# Fitting a nanobody to a phage tail assembly protein

An arginine flanked by two aspartates marks one helix of the target, a phage tail assembly protein from Betaproteobacteria. Nearby lies a hydrophobic patch edged with glutamates.

Target sequence: MELTLKHPFTNAAGQRIEKLTVRRAKRADMKAAAKYSKDEGEQEDFLFAQITGLTLEDIDQLDLADSKALTDTFRSMVDN

Starting nanobody: ELQLVESGGGLVQAGGSLTVSCAASGFDIEVGYMGWSRQAPGKERELVAAIILFRGTKYADTVKGRFTISRDNAKNTLYLQMNSLKPEDTAMYYCAKEVLRDGRYITYWGQGTQVTVSG

All structures and binding changes here are computed predictions, not measurements. Residues are numbered sequentially along each chain, without an antibody numbering scheme.

At the start, the binder's CDR1 and CDR3 loops meet that arginine, Arg75, while CDR2 covers the patch formed by target Met30, Leu47 and Phe74. Every substitution is made in the binder, on the working design: the best so far, against which the variant is judged.

## Design 1

Is p.Tyr33Ser + p.Phe54His favourable or unfavourable for binding?

Strongly unfavourable, the prediction says. Binder Tyr33 in CDR1 rests against target Arg75, and Phe54 in CDR2 nestles among target Met30, Gln43, Glu44, Leu47 and Phe74. The variant cannot be placed reliably. Both substitutions reduce hydrophobic surface, so either could be responsible.

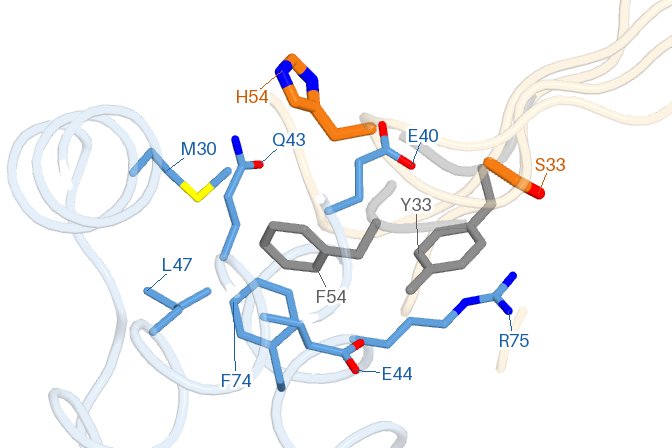
The substitutions p.Tyr33Ser + p.Phe54His on the earlier pose, with old side chains gray, new ones orange, and target residues, including Phe74 and Arg75, blue. Only one of the repeated predictions is pictured each time, with dashes for its possible hydrogen bonds; some don't hold up in repeat predictions, and the text doesn't count them.

## Design 2

Does p.Tyr33Ile + p.Arg101Val gain or lose affinity?

It loses much of its predicted affinity, and its position becomes uncertain. Isoleucine removes the ring that lies against target Arg75, while valine lacks the polar side chain of CDR3's Arg101, which hydrogen-bonds to target Asn80. Their effects cannot be separated.

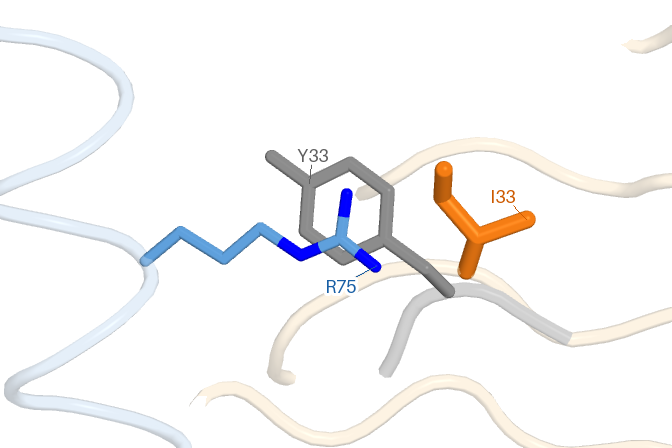
The p.Tyr33Ile substitution on the earlier pose, beside target Arg75.

## Design 3

Does p.Phe54Arg + p.Arg55Asp strengthen the binder's hold?

No, modelled binding is far weaker, with no dependable pose. The first substitution brings a charge to the hydrophobic patch. The second replaces CDR2's salt bridge to target Glu44 with a like charge, which probably repels it.

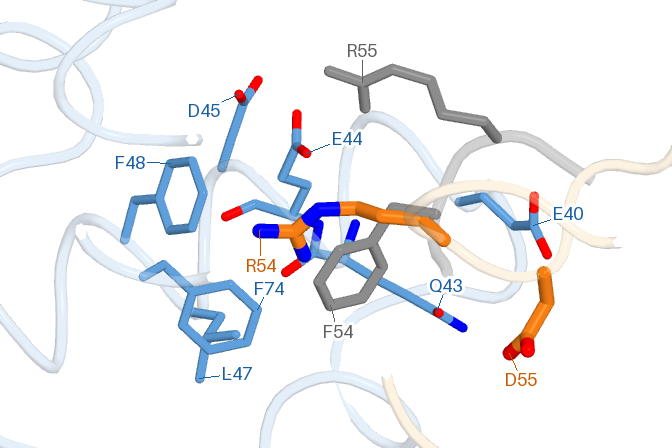
The pair p.Phe54Arg + p.Arg55Asp on the earlier pose, near target Glu40, Glu44 and Leu47.

## Design 4

Is p.Glu98Asp favourable for binding?

No, it is computed to be very unfavourable. Glu98 in CDR3 forms a salt bridge with target Arg75. Aspartate keeps the charge but is one carbon shorter, which may alter its reach or the loop's shape; without a trustworthy pose, the cause stays open.

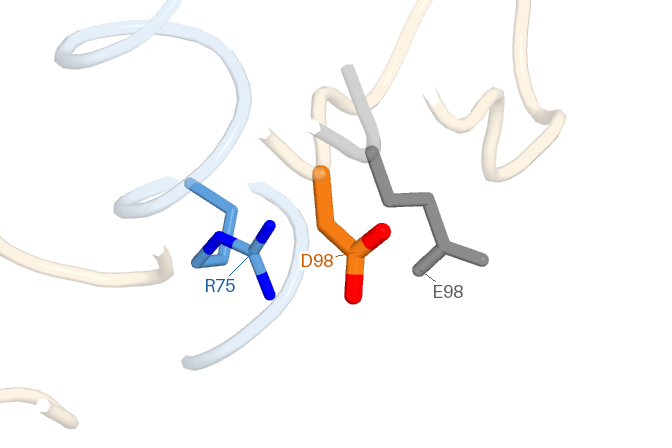
The p.Glu98Asp substitution beside target Arg75.

## Design 5

Does the p.Val31Lys variant gain or lose affinity?

It is predicted to lose a great deal. Val31 in CDR1 makes a compact hydrophobic contact with target Val78. A long, charged lysine plausibly suits that spot poorly, and the variant finds no convincing placement.

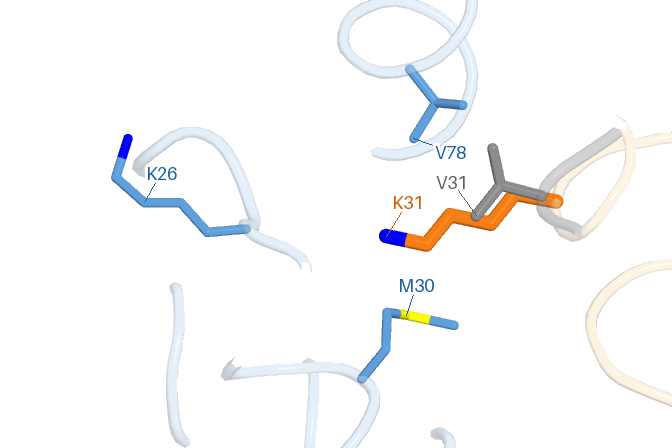
The p.Val31Lys substitution on the earlier pose, near target Lys26, Met30 and Val78.

## Design 6

Does p.Leu100Ile tighten the binder's grip?

No, predicted binding weakens sharply. Leu100 in CDR3 leans on target Asp72, and its backbone hydrogen-bonds to target Asp79 and Asn80. Isoleucine branches closer to the backbone and might disturb those bonds, though the variant's contacts are unresolved.

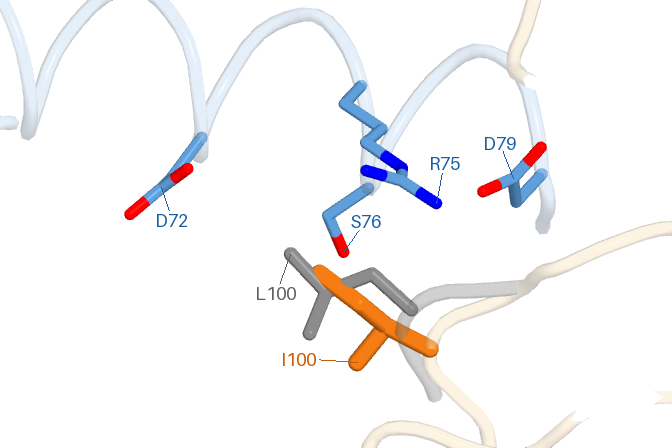
The p.Leu100Ile substitution on the earlier pose, facing target Asp72 and Asp79.

## Design 7

Is p.Leu100Met favourable or unfavourable?

Favourable in the prediction, so it joins the working design. Methionine keeps leucine's backbone bonds and its contact with target Asp72, and also reaches target Arg75 and Ser76. Binder Tyr105 gains packing against Asp72 too. A flexible, unbranched chain may follow this helix better than leucine or isoleucine can.

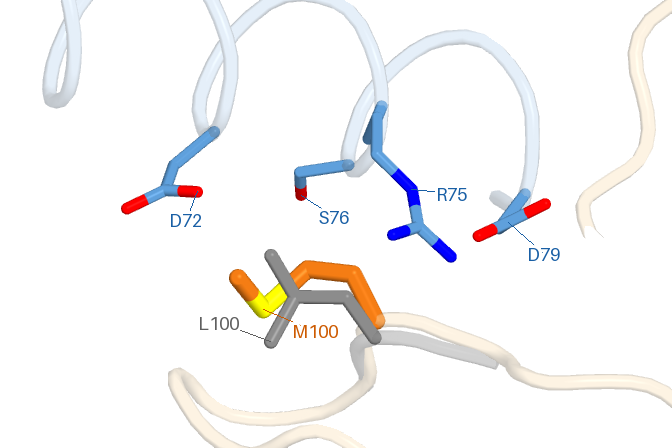
The p.Leu100Met substitution with target Asp72, Arg75, Ser76 and Asp79.

## Design 8

Does affinity rise or fall with p.Glu98Gln + p.Met100His?

Computed affinity falls steeply, and no clear binding arrangement emerges. Glutamine lacks the charge for binder Glu98's salt bridge to target Arg75, and histidine puts a rigid ring where methionine lies along the helix. Either change might account for the loss.

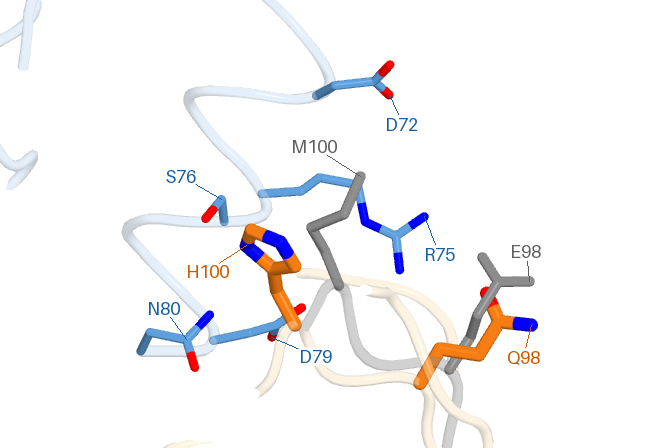
The pair p.Glu98Gln + p.Met100His on the earlier pose, near target Asp72, Arg75 and Ser76.

## Design 9

Does p.Gly56Pro + p.Met100Leu strengthen binding?

No, binding is expected to be much weaker, and the pose is in doubt. The backbone of Gly56 in CDR2 hydrogen-bonds to target Glu40, whereas proline has no amide hydrogen and restricts the loop. Restoring leucine also undoes the earlier gain, so proline cannot take all the blame.

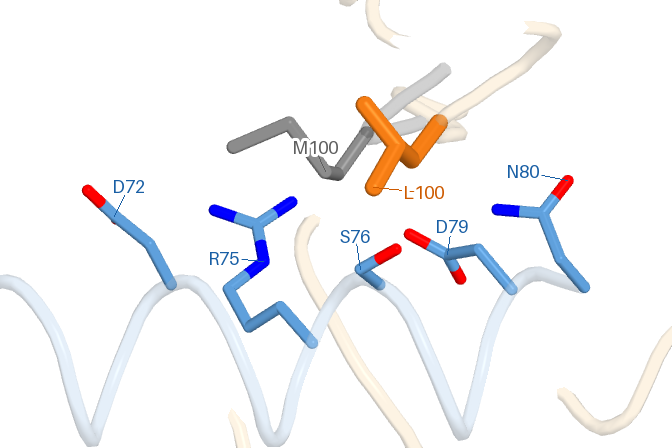
The p.Met100Leu substitution on the earlier pose, alongside target Asp72, Arg75 and Ser76.

## Design 10

Is p.Glu30Gln favourable or unfavourable?

Neither; it looks neutral in the prediction and is not kept. Binder Glu30 in CDR1 forms a salt bridge with target Arg27, while glutamine only grazes target Met30. That bridge apparently adds little, as is common for charge pairs exposed to water.

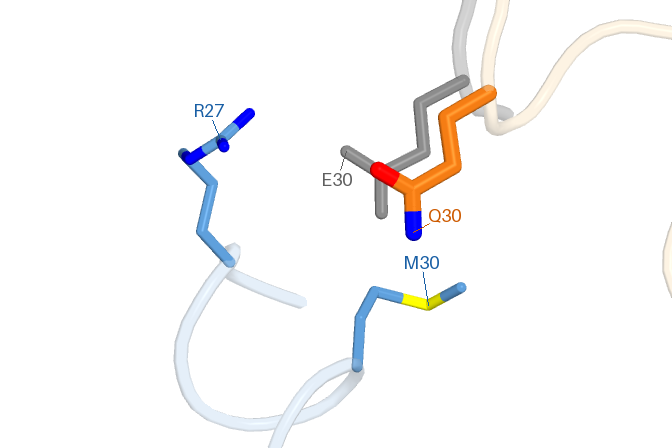
The p.Glu30Gln substitution near target Arg27 and Met30.

## Design 11

Does p.Tyr33Asp + p.Arg55His gain or lose affinity?

It gains predicted affinity, and both substitutions are carried forward. Binder Asp33 replaces tyrosine's packing with a salt bridge to target Arg75. Binder His55 trades arginine's salt bridge to target Glu44 for a hydrogen bond and keeps the backbone bond to target Glu40.

Elsewhere, binder Phe54 gains a backbone bond to Glu40, binder Glu30 loses its bridge to target Arg27, and binder Glu98 loses both its bridge and a backbone bond to Arg75. Asp33 may be taking over as that arginine's partner, but neither substitution is tested alone.

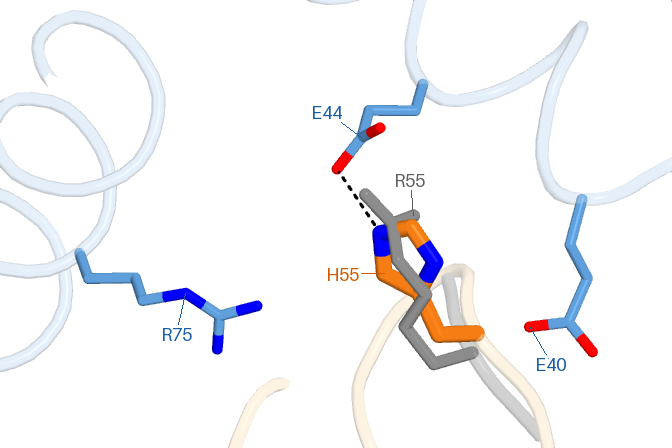
The p.Arg55His substitution with target Glu40, Glu44 and Arg75.

## Design 12

Does p.Asp33Thr + p.Phe54Tyr give a firmer hold?

No, the modelled hold is far weaker, and the binder cannot be positioned with confidence. Threonine gives up the charge that pairs with target Arg75, while tyrosine adds a hydroxyl that may be costly to bury in the hydrophobic patch.

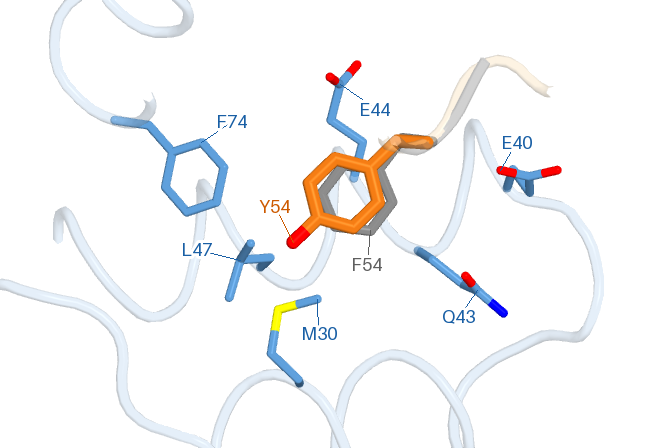
The p.Phe54Tyr substitution on the earlier pose, among target Met30, Leu47 and Phe74.

## Design 13

Is p.Ile29Val + p.Gly32Ser favourable for binding?

Yes, it is predicted to be favourable, and both CDR1 substitutions enter the working design. Binder position 29 has no lasting target contact before or after, and Ser32 only brushes target Arg75 where glycine makes no steady contact. These contacts do not explain the gain; an effect on loop shape is possible.

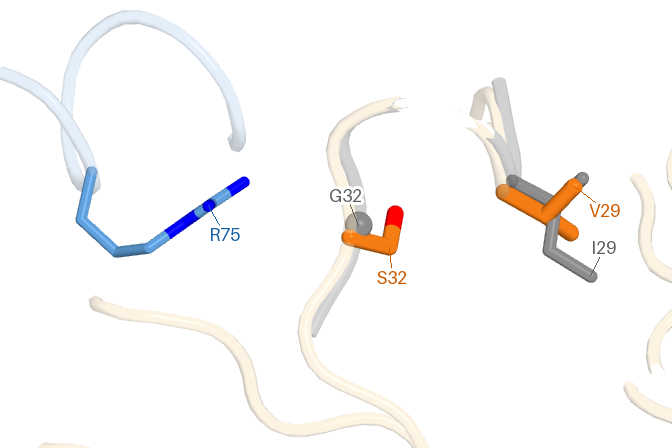
The pair p.Ile29Val + p.Gly32Ser with target Arg75.

## Design 14

Does the p.Phe54Leu + p.Gly56His variant gain or lose affinity?

It suffers a large computed loss and has no settled pose. Leucine offers less surface than the ring lying among target Met30, Glu40, Gln43, Glu44, Leu47 and Phe74. Histidine may also crowd the place where the binder's glycine bonds to Glu40.

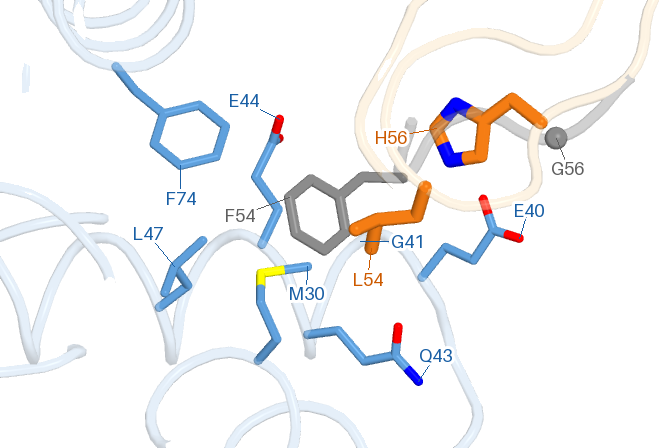
The pair p.Phe54Leu + p.Gly56His on the earlier pose, near target Glu40, Gly41 and Phe74.

## Design 15

Does p.Asp33Glu + p.Phe54His strengthen the interaction?

No, it is predicted to become far weaker, with uncertain geometry. Glutamate keeps the charge facing target Arg75 but extends it, and histidine puts a polar ring on the hydrophobic patch. His54 also appears in design 1, which casts suspicion on it without isolating it.

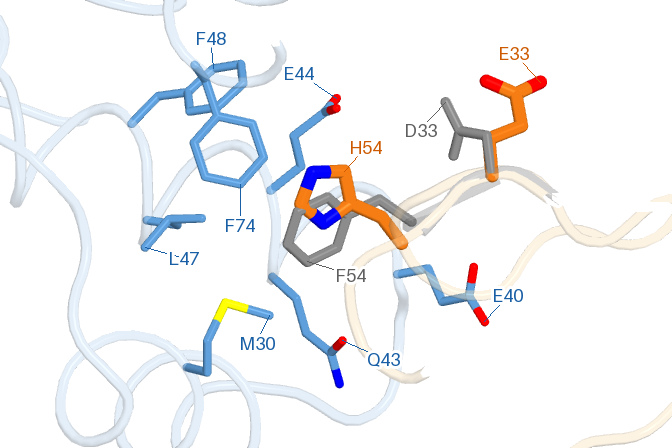
The pair p.Asp33Glu + p.Phe54His on the earlier pose, with target Met30, Leu47 and Phe74.

## Design 16

Is p.Phe54Trp favourable or unfavourable?

Unfavourable, although the predicted loss is smaller than for the pairs that alter this position. Tryptophan retains most of phenylalanine's neighbours, reaches target Phe48 and makes a backbone bond to target Glu40, but loses target Gln43. The larger ring seems to fit less well despite its new contacts.

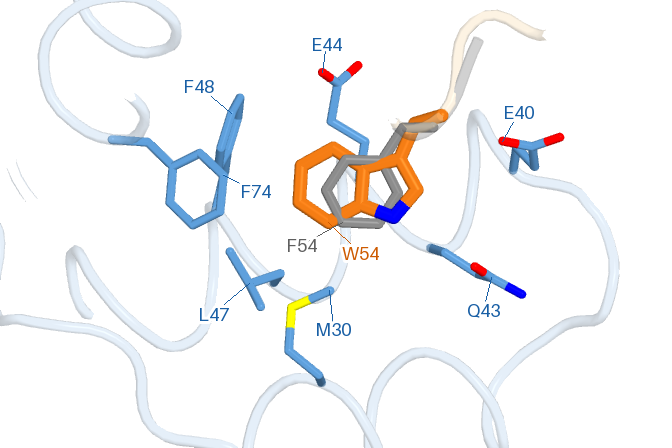
The p.Phe54Trp substitution among target Met30, Gln43, Leu47, Phe48 and Phe74.

## Design 17

Is affinity gained or lost with p.Met100Leu?

Much of the computed affinity is lost. Yet leucine here touches target Asp72, Arg75 and Ser76 as methionine does, and keeps the backbone bonds to target Asp79 and Asn80. The preference for methionine recurs, but the contacts alone do not account for it.

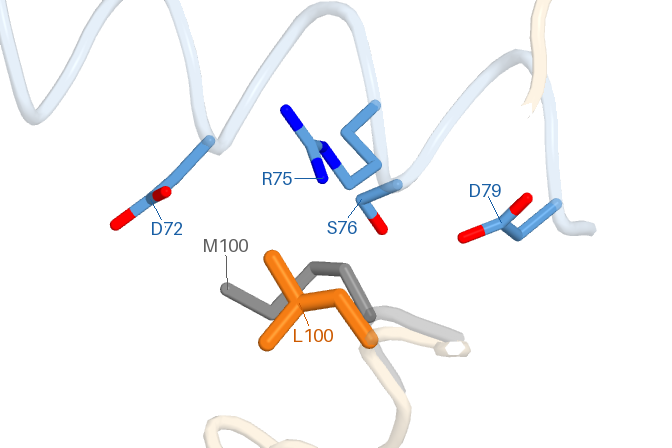
The p.Met100Leu substitution against target Asp72, Arg75, Ser76 and Asp79.

## Design 18

Does p.His55Gly + p.Gly56Pro strengthen the binder's hold?

No, modelled binding gets much weaker. Binder Gly55 keeps the backbone bond to target Glu40 but loses histidine's hydrogen bond to target Glu44. Binder Pro56 loses glycine's bond to Glu40 and makes no steady contact. Both losses plausibly loosen CDR2 from the acidic edge of the site.

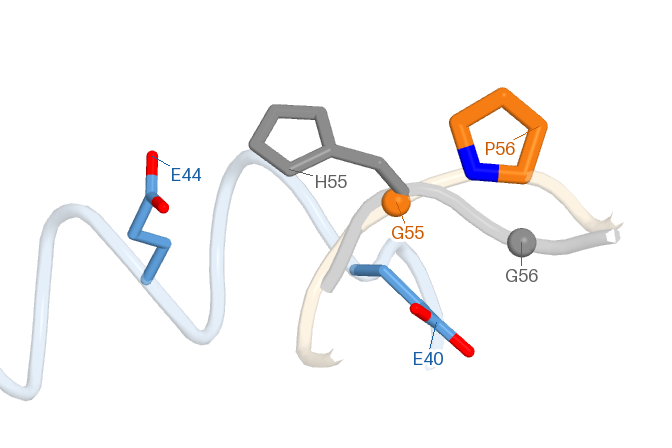
The pair p.His55Gly + p.Gly56Pro beside target Glu40 and Glu44.

## Design 19

Is p.Ser32Trp + p.Leu53Tyr favourable for binding?

No, the prediction is strongly unfavourable and yields no reliable complex. Binder Ser32 only skims target Arg75, and Leu53 in CDR2 sits against target Phe74. Both replacements are bulky aromatics, and either may need more room than is available.

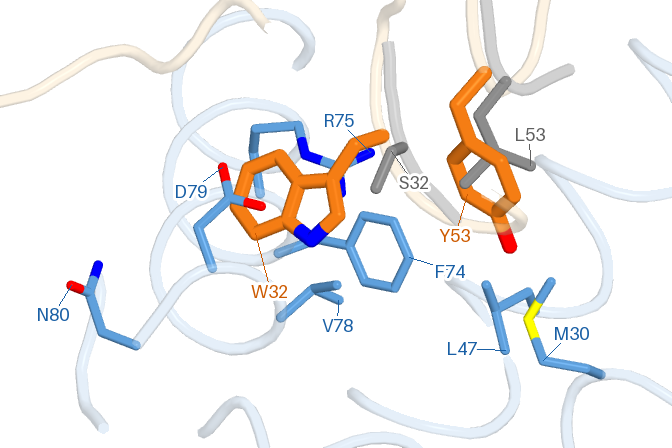
The pair p.Ser32Trp + p.Leu53Tyr on the earlier pose, near target Phe74, Arg75 and Val78.

## Which design comes out best?

Design 13 does, carrying p.Ile29Val + p.Gly32Ser + p.Tyr33Asp + p.Arg55His + p.Leu100Met. It is predicted to bind far better than the starting nanobody, with moderate confidence in the modelled interface.

Final sequence: ELQLVESGGGLVQAGGSLTVSCAASGFDVEVSDMGWSRQAPGKERELVAAIILFHGTKYADTVKGRFTISRDNAKNTLYLQMNSLKPEDTAMYYCAKEVMRDGRYITYWGQGTQVTVSG

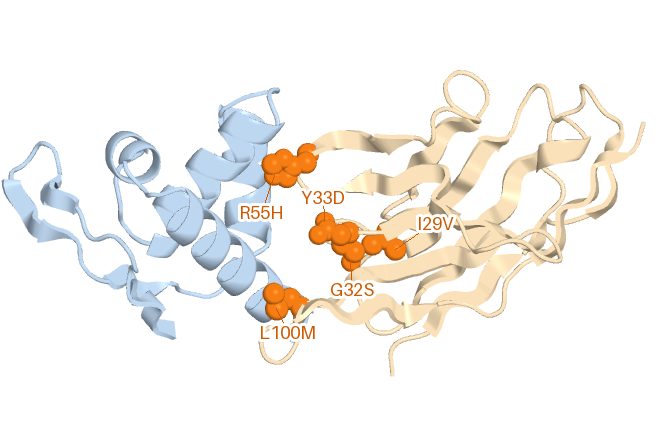
The final complex, with the target pale blue, the binder pale orange, and side chains that differ from the start as orange spheres.

## What does this target want from a binder?

On the patch of target Met30, Leu47 and Phe74, the predictions favour phenylalanine at binder position 54, supported by Leu53. Tryptophan does worse, and smaller, polar or charged replacements fare badly, though those appear only in pairs. Next door, binder His55 and Gly56 supply hydrogen bonds to the target's acidic edge, Glu40 and Glu44.

Around target Arg75, they favour an acidic partner, finally binder Asp33, which arrives together with His55. They also favour a small hydrophobic residue at binder position 31 against target Val78, and flexible methionine at position 100 with its backbone bonded to target Asp79 and Asn80. Binder Lys97 and Val99 also engage Asp79, while binder Arg101 and Tyr105 hydrogen-bond to target Asn80 and Asp72, respectively.

In the binder, the predictions argue against lysine at 31, aspartate at 98 and branched side chains at 100. Paired substitutions also suggest avoiding proline or histidine at 56 and large rings at 32 and 53. Chemical similarity is a poor guarantee here: some conservative swaps bring large predicted losses, while giving up the salt bridge from binder Glu30 changes little.